User: The target is LptC, a lipopolysaccharide export system protein from Hahella.

Target sequence: MTELLRQYSKWLYAALAAILVIYLAAYQDEANVPFFEEEQLLKDEPDAFVINAVYTTYNKEGVLTSRLQSQLAKHYPDTDTGVLTRPNLEIFQQGEKSWHVESLEGELLIKQDTLKLRGDVEVNGASDDGAPILMQTQALDYNNKSRFISTDQPVKITSNINQLTAVGMEADIDKKLIVLLSQVTGVYAQPK

Starting minibinder: MFEEFEIEIEDGVLTARFRVEDDDGDTYITELEMISPDGDFSEEEIRSAIKFARILAYRKAAR

Folding the sequences together gives this model.
């Protein structure tokens, strides 16, 4: 086998050309056949999907800011939402991984750039001194523009020997500030 | 008024990368990957992933 198939493969150009033709045809179909597109947009069915999706975002300096993975992502045009199966979100600060969030289900509100996580939500992070933090709840919202996390559900926060529970929590990722809203209880071990 | 659009398919991974300019003249790069458990993609999967990536890229740039 020669390396011609790997480097200058007609298969690769054919795949790219086919993708481009499909892209242009779909683009042209939206313009040329608005009736079908309008009817599709009015149905409660997904119009796009991605299996084993990894969605990566960068800031204007080209520095990684977030990575969102899911087993399946479906786009629903009526609500402009992405429905995610077993989402896994990594949030980066200054190019370094800061927080990791998992849940059973997720919904990305694309216009609001807000991720709503539901079902066995786990948040893993670290305090300023590097101590691990685990936060558990059943519902969590993350706004990617403000980088603000919130829930109105019961939350359990564990850090080594410390364990706190509360109802409701708000966090500002960039300010490293967590506010527990009500019914705060637990054991907190700290330097005096 | 334009988008740079790159598609790469290699080793069972489709990568769609958009570079979009916002109103302030800043450029954003968004990257959507689709990973095939079998190493291959159907044309529908490719078209669908590209459509989804485009939706995400334009909404982020518009915001």
């Amino acid at each position: 086998m020669t390396e011609l198939l790997r480097q200058y493969s007609k298969w690769l150009y054919a795949a790219l050309a086919a993708i481009l033709v499909i892209y242009l045809a779909a683009y042209q179909d939206e313009a040329n056949v608005p009736f079908f597109e309008e009817e599709q947009l009015l149905k409660d069915e997904p119009d796009a999907f991605v299996i084993n999706a990894v969605y990566t975002t960068y800031n204007k300096e080209g520095v990684l800011t977030s990575r969102l993975q899911s087993q399946l992502a479906k786009h629903y045009p009526d609500t402009d939402t992405g429905v995610l199966t077993r989402p896994n979100l990594e949030i980066f600060q200054q190019g370094e991984k800061s927080w990791h969030v998992e849940s059973l289900e997720g919904e990305l509100l694309i216009k609001q750039d807000t991720l709503k996580l539901r079902g066995d939500v786990e948040v893993n992070g670290a305090s300023d001194d590097g101590a691990p933090i685990l936060m558990q709840t059943q519902a969590l919202d993350y706004n990617n523009k403000s980088r603000f996390i919130s829930t109105d559900q019961p939350v359990k926060i564990t850090s080594n020997i410390n364990q706190l529970t509360a109802v409701g929590m708000e966090a500002d990722i960039d300010k490293k500030l967590i506010v527990l809203l009500s019914q705060v209880t637990g054991v907190y071990a700290q330097p005096k | 008024m334009f988008e740079e659009f790159e598609i790469e398919i290699e080793d069972g991974v489709l990568t769609a990368r958009f570079r979009v300019e916002d109103d302030d003249g800043d450029t954003y790069i968004t990257e959507l990957e689709m990973i095939s458990p079998d190493g291959d993609f159907s044309e529908e999967e490719i078209r669908s992933a590209i459509k989804f990536a485009r939706i995400l890229a334009y909404r982020k740039a518009a915001r």

Expert: Every structure and effect on binding discussed here is a computed prediction, not a measurement.

User: What happens with R47F, L56W and R63D in the binder?

Expert: This mutant ranks far worse, with no reliable placement on the target. In the binder's helix, R47 has no steady contact and L56 rests against target Y55 and I110, while terminal R63 lies near target K145. Tryptophan may crowd the leucine's site, but the three changes can't be separated.

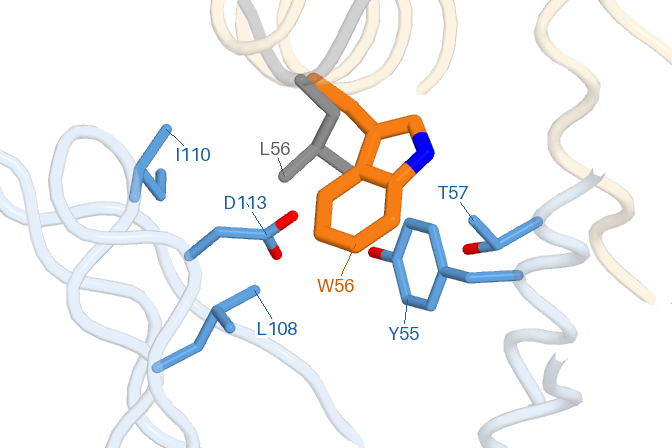
L56W beside target Y55, T57, L108, I110 and D113, with the old side chain gray, the new one orange and target residues blue. Throughout, dashed lines are the polar contacts of just the one model drawn; some don't hold up in repeat predictions, and the text doesn't count them.

User: How about I7V, E43Y and E44R?

Expert: They are expected to hurt badly, and the binding geometry becomes uncertain. Of the original residues, only E44 in the helix steadily touches the target, at F49. Replacing two neighboring acids might disturb the helix, though the contacts don't settle the cause.

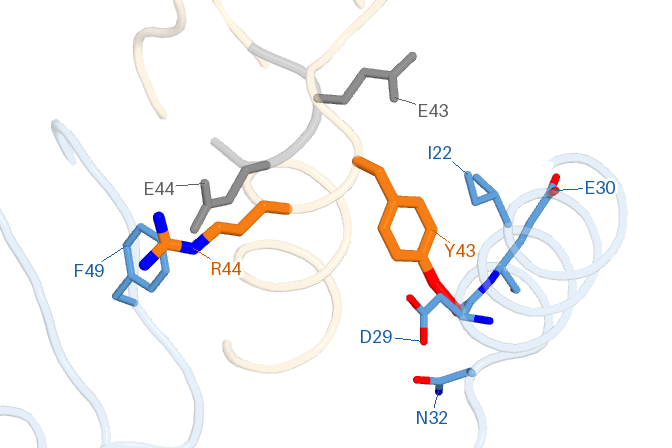
E43Y and E44R, with target I22, D29, E30, N32 and F49.

User: And I35W, P37T and E43A?

Expert: The mutant is predicted to bind far worse, with no dependable docking. I35, on the binder's third strand, hydrogen-bonds through its backbone to target N52. P37 in the following loop only grazes N52, and E43 has no steady contact. A bulky tryptophan or the lost proline could unsettle the strand's end.

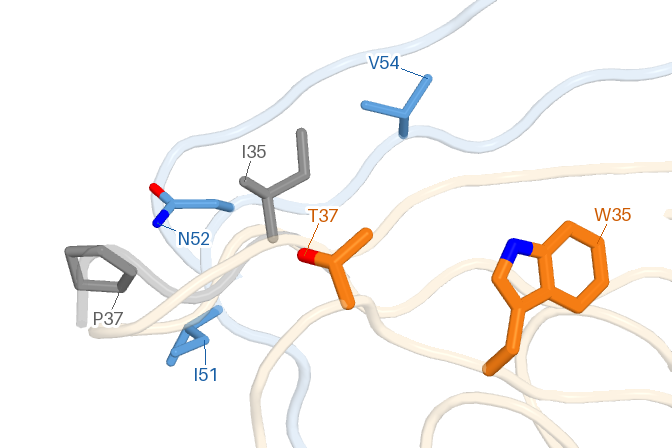
I35W and P37T near target I51, N52 and V54.

User: What does F52H do alone?

Expert: It is predicted to be very damaging. From the binder's helix, F52 reaches target A48, F49, V50, A73, K74 and H75. Histidine keeps only V50 of these and hydrogen-bonds to target Y55 as the binder shifts. A smaller, polar ring probably fills this pocket poorly, so the starting design remains the current lead.

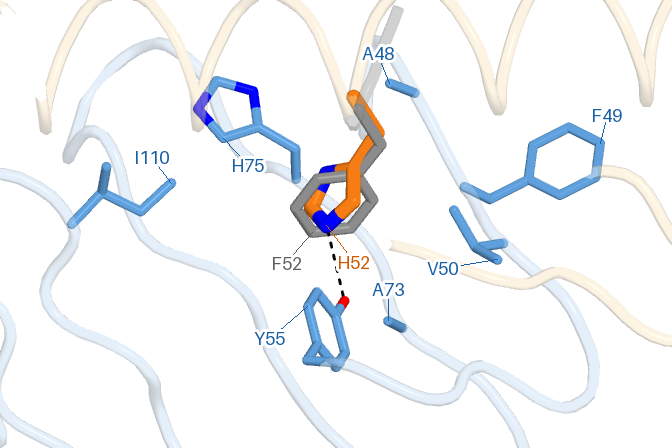
F52H among target A48, F49, V50, Y55, A73, H75 and I110.

User: What about M34Q?

Expert: It ranks better and becomes the current lead. On the third strand, glutamine keeps methionine's contacts with target V50 and I51 and adds a hydrogen bond to the I51 backbone. Binder I29 and A49 also gain backbone bonds to target Y58 and F49. The amide seems to supply a polar anchor without sacrificing reach.

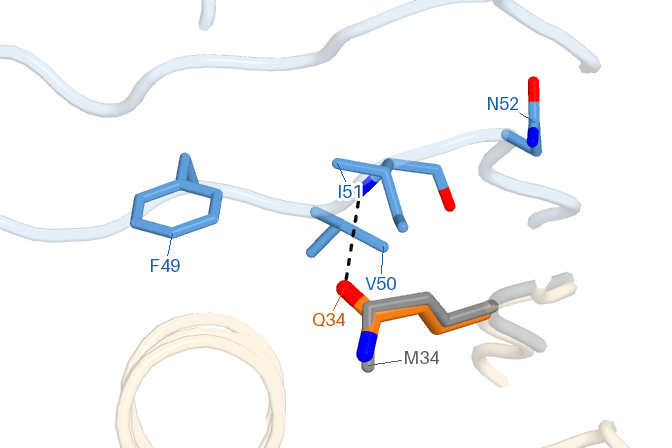
M34Q with target F49, V50, I51 and N52.

User: Building on that, how does E31I fare?

Expert: It underperforms heavily in silico. On the same strand, isoleucine retains the backbone pairing with target T56 and the contact with target Y58, but lacks glutamate's hydrogen bond to that tyrosine. The bonds just gained at binder positions 29, 34 and 49 also vanish, suggesting a looser fit in this sequence context.

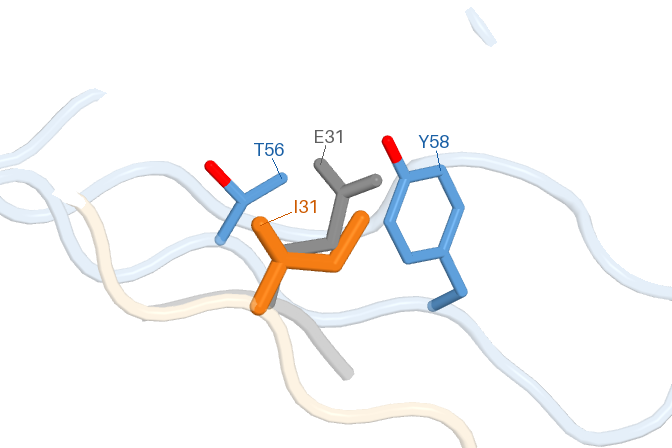
E31I next to target T56 and Y58.

User: Suppose E31I comes with T30S and K60H?

Expert: That mutant ranks worse than the current lead. Serine still touches target Y55, and I31 again lacks the hydrogen bond to Y58. In the helix, binder K60 gives up a salt bridge to target D113, while histidine meets T57 and bonds to the Y58 backbone. Lost hydrogen bonds from binder S48, A49 and K51 may outweigh that gain.

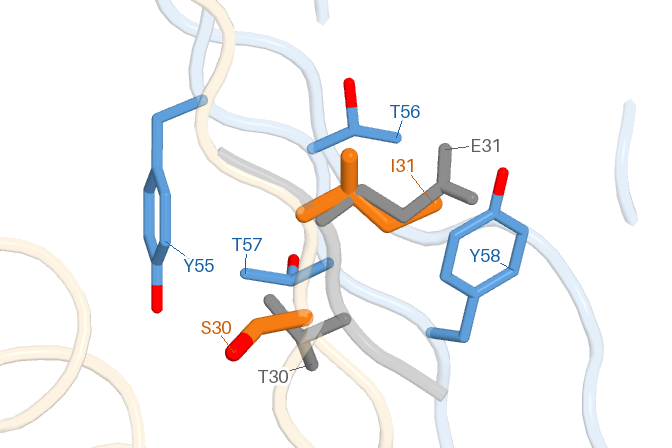
E31I and T30S along target Y55, T56, T57 and Y58.

User: What do D26S, I29F and S48R do?

Expert: Together they are expected to hurt greatly, leaving no trustworthy model of the complex. On the strand, D26 forms a salt bridge with target K60 and I29 pairs with target Y58. In the helix, S48 bonds to the backbone of target F49. With all three sites altered, no single change can be blamed.

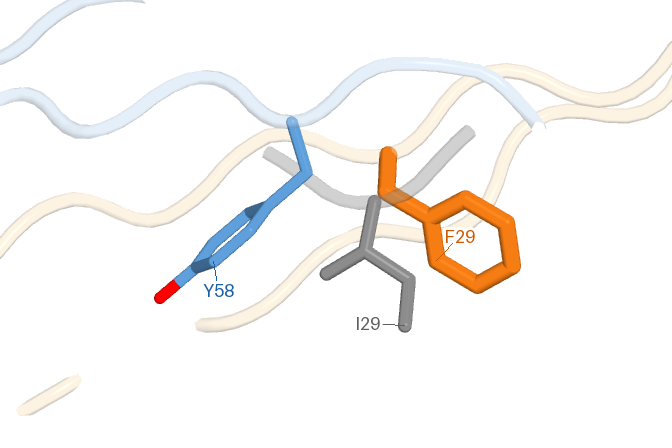
I29F beside target Y58.

User: And I29V, E31L and Q34F?

Expert: Predicted binding is far worse, and the binder's position is unresolved. All three sit on the third strand, where I29 and E31 contact target Y58. The new side chains cannot make E31's hydrogen bond to Y58 or Q34's to target I51, which may contribute.

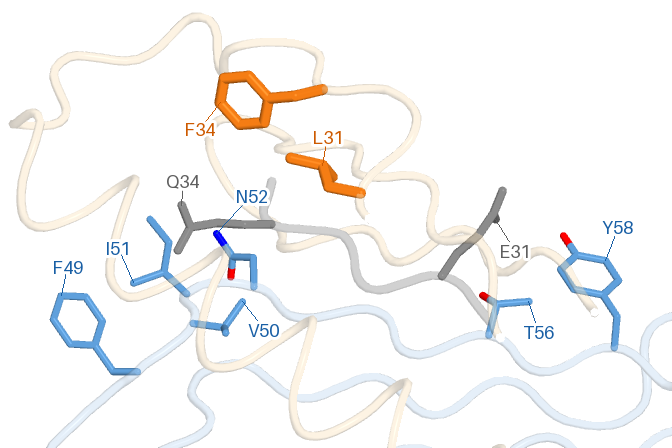
E31L and Q34F facing target F49, V50, I51, N52, T56 and Y58.

User: What if T30S and E31I are combined with R63N?

Expert: This mutant outperforms the current lead in silico, and all three changes carry forward. S30 and I31 still touch target Y55 and Y58. Asparagine gives up R63's contacts with target I110 and D113 but removes a positive charge near target K145, which now forms a salt bridge with binder D23. Relieved repulsion may matter, and the effect of E31I appears to depend on the accompanying changes.

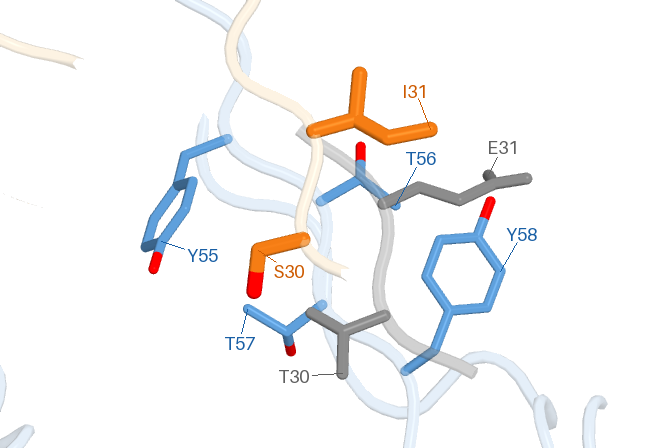
E31I and T30S with target Y55, T56, T57 and Y58.

User: How do T27V, A49V and K60H compare with that?

Expert: They are predicted to be advantageous and join the current lead. V27 on the strand only brushes target N59 and K60, but V49 in the helix makes fuller contact with target V50 than alanine does. H60 meets target T57 and bonds to the Y58 backbone, and this time the lysine it replaces has no salt bridge to lose. The helix may sit more snugly, although the D23 salt bridge disappears and no change earns sole credit.

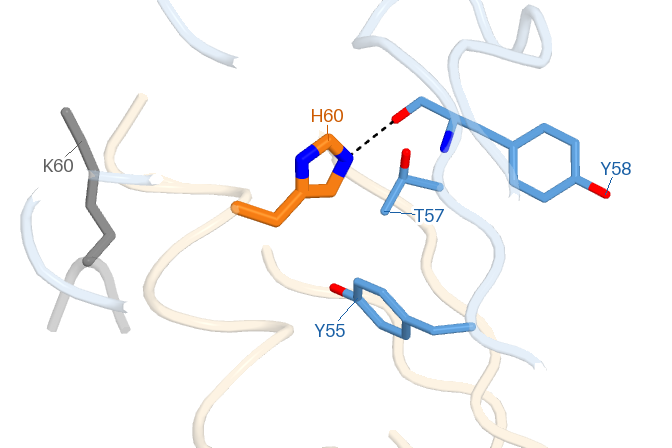
K60H near target Y55, T57 and Y58.

User: What does S48R do by itself?

Expert: It ranks far worse. Arginine still touches target F49 but loses serine's hydrogen bond to that backbone and its contact with target A48. Binder E44 and E45 also lose hold of F49. A long side chain probably keeps this part of the helix from approaching closely.

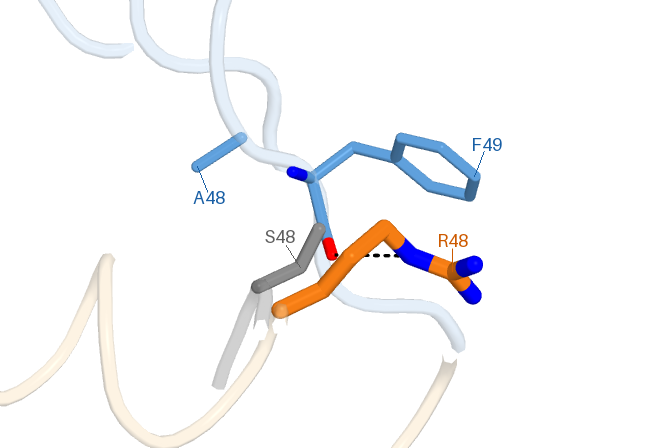
S48R beside target A48 and F49.

User: And D26E?

Expert: The predicted damage is large. Aspartate on the binder's strand forms a salt bridge with target K60, whereas glutamate hardly reaches it, and binder Y28 loses that lysine too. The charge is unchanged, so the extra carbon likely misplaces the carboxylate.

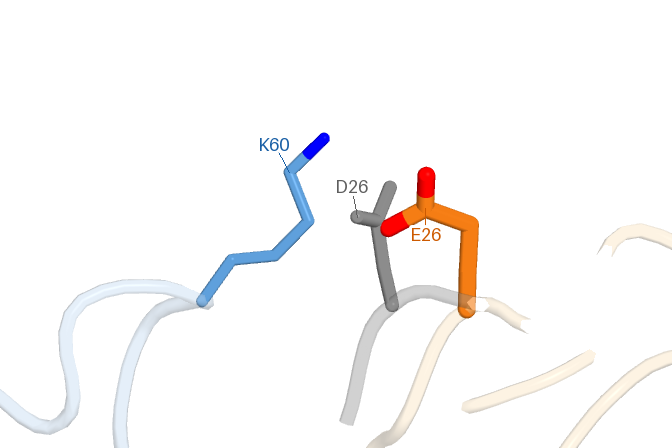
D26E with target K60.

User: What about Y28F, E33D and Q34F?

Expert: The mutant underperforms badly in silico, with no credible docked arrangement. Along the binder's strand, Y28 touches target K60, E33 pairs with target V54, and Q34 bonds to target I51. Phenylalanine cannot make Q34's bond and aspartate generally suits strands poorly, but neither effect is isolated.

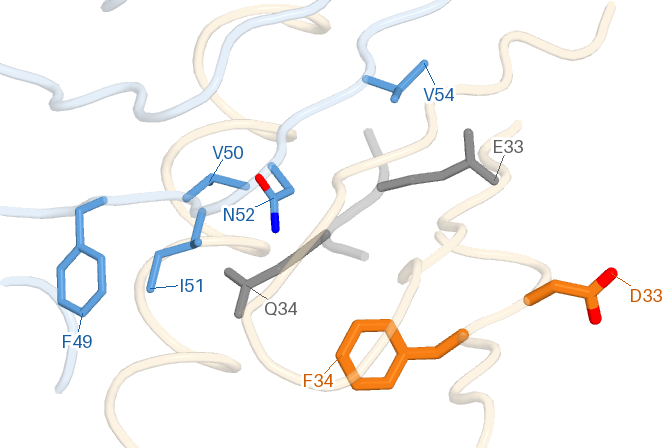
Q34F and E33D opposite target F49, V50, I51, N52 and V54.

User: How does I29Y do?

Expert: It is predicted to bind far worse. Tyrosine keeps isoleucine's backbone bond and side-chain contact with target Y58, and the only loss is between binder N63 and target D113. The contacts don't explain so large a drop.

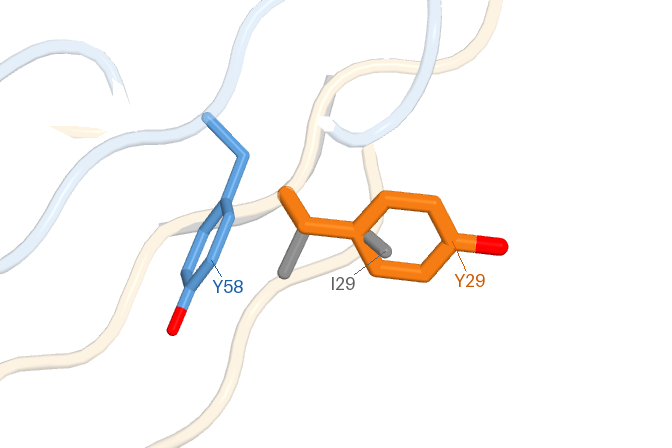
I29Y alongside target Y58.

User: What is the effect of R59A?

Expert: It is expected to hurt severely, and the binder can no longer be placed with any certainty. Near the helix's end, R59 lies against target I110 and K111 and bonds to the I110 backbone. Alanine has neither the reach nor the side-chain donors, so an anchor is probably lost.

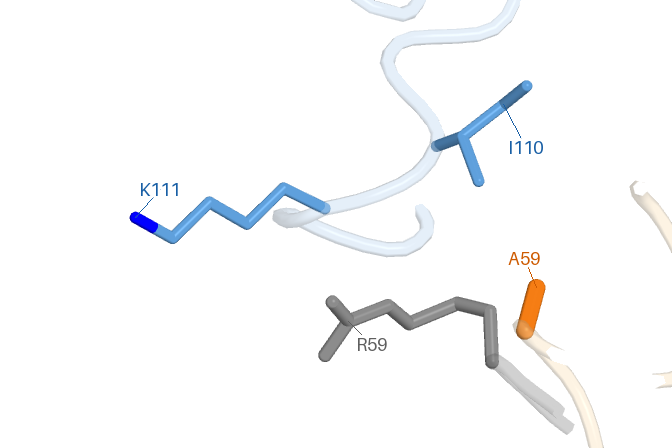
R59A near target I110 and K111.

User: And D22N?

Expert: It ranks better and becomes the current lead. Neither residue, on the binder's second strand, steadily contacts the target. Binder R59 gains a bond to the backbone of target K111, while N63 loses a contact with target D113. Any benefit from removing the charge is presumably indirect.

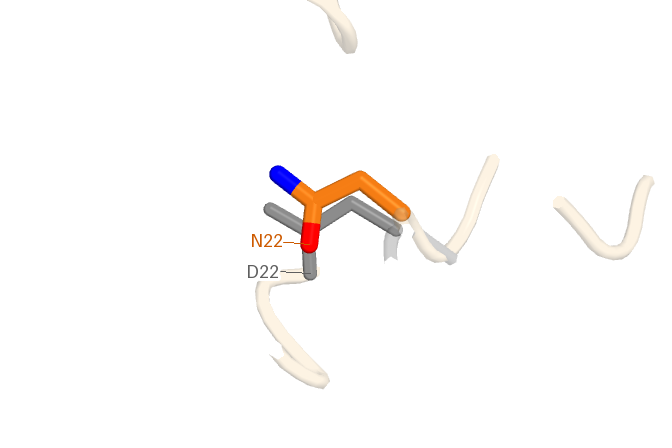
D22N, with no target residue close enough to be drawn.

User: Which design is best overall, and what does this target want?

Expert: The best carries D22N, T27V, T30S, E31I, M34Q, A49V, K60H and R63N. It ranks far better than the start, with a confidently predicted interface.

Final sequence: MFEEFEIEIEDGVLTARFRVENDDGDVYISILEQISPDGDFSEEEIRSVIKFARILAYRHAAN

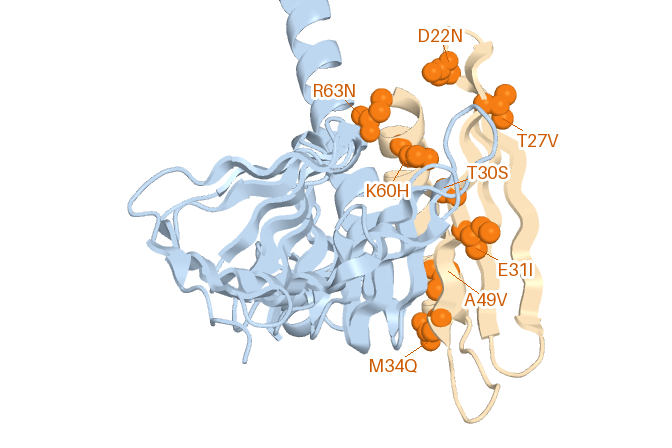
The whole final complex, with the target pale blue, the binder pale orange and side chains that differ from the start as orange spheres.

The predictions favor a binder strand whose positions 29, 31, 33 and 35 pair through the backbone with target Y58, T56, V54 and N52. Along it, they prefer a short acid at 26 for target K60, isoleucine at 29, and glutamine at 34 to bond with target I51.

On the binder's helix, they favor a small hydrogen-bonding residue at 48 against target F49, phenylalanine at 52 between target V50 and H75, and arginine at 59 for target I110 and K111. Binder K51 pairs with target D47, and nonpolar I55 and L56 cover target I110. S30, I31, V49, H60 and a neutral residue at 63 are supported only in combinations.

The predictions argue against lengthening the acid at 26, tyrosine at 29, arginine at 48, histidine at 52, alanine at 59, and introducing isoleucine at 31 on its own.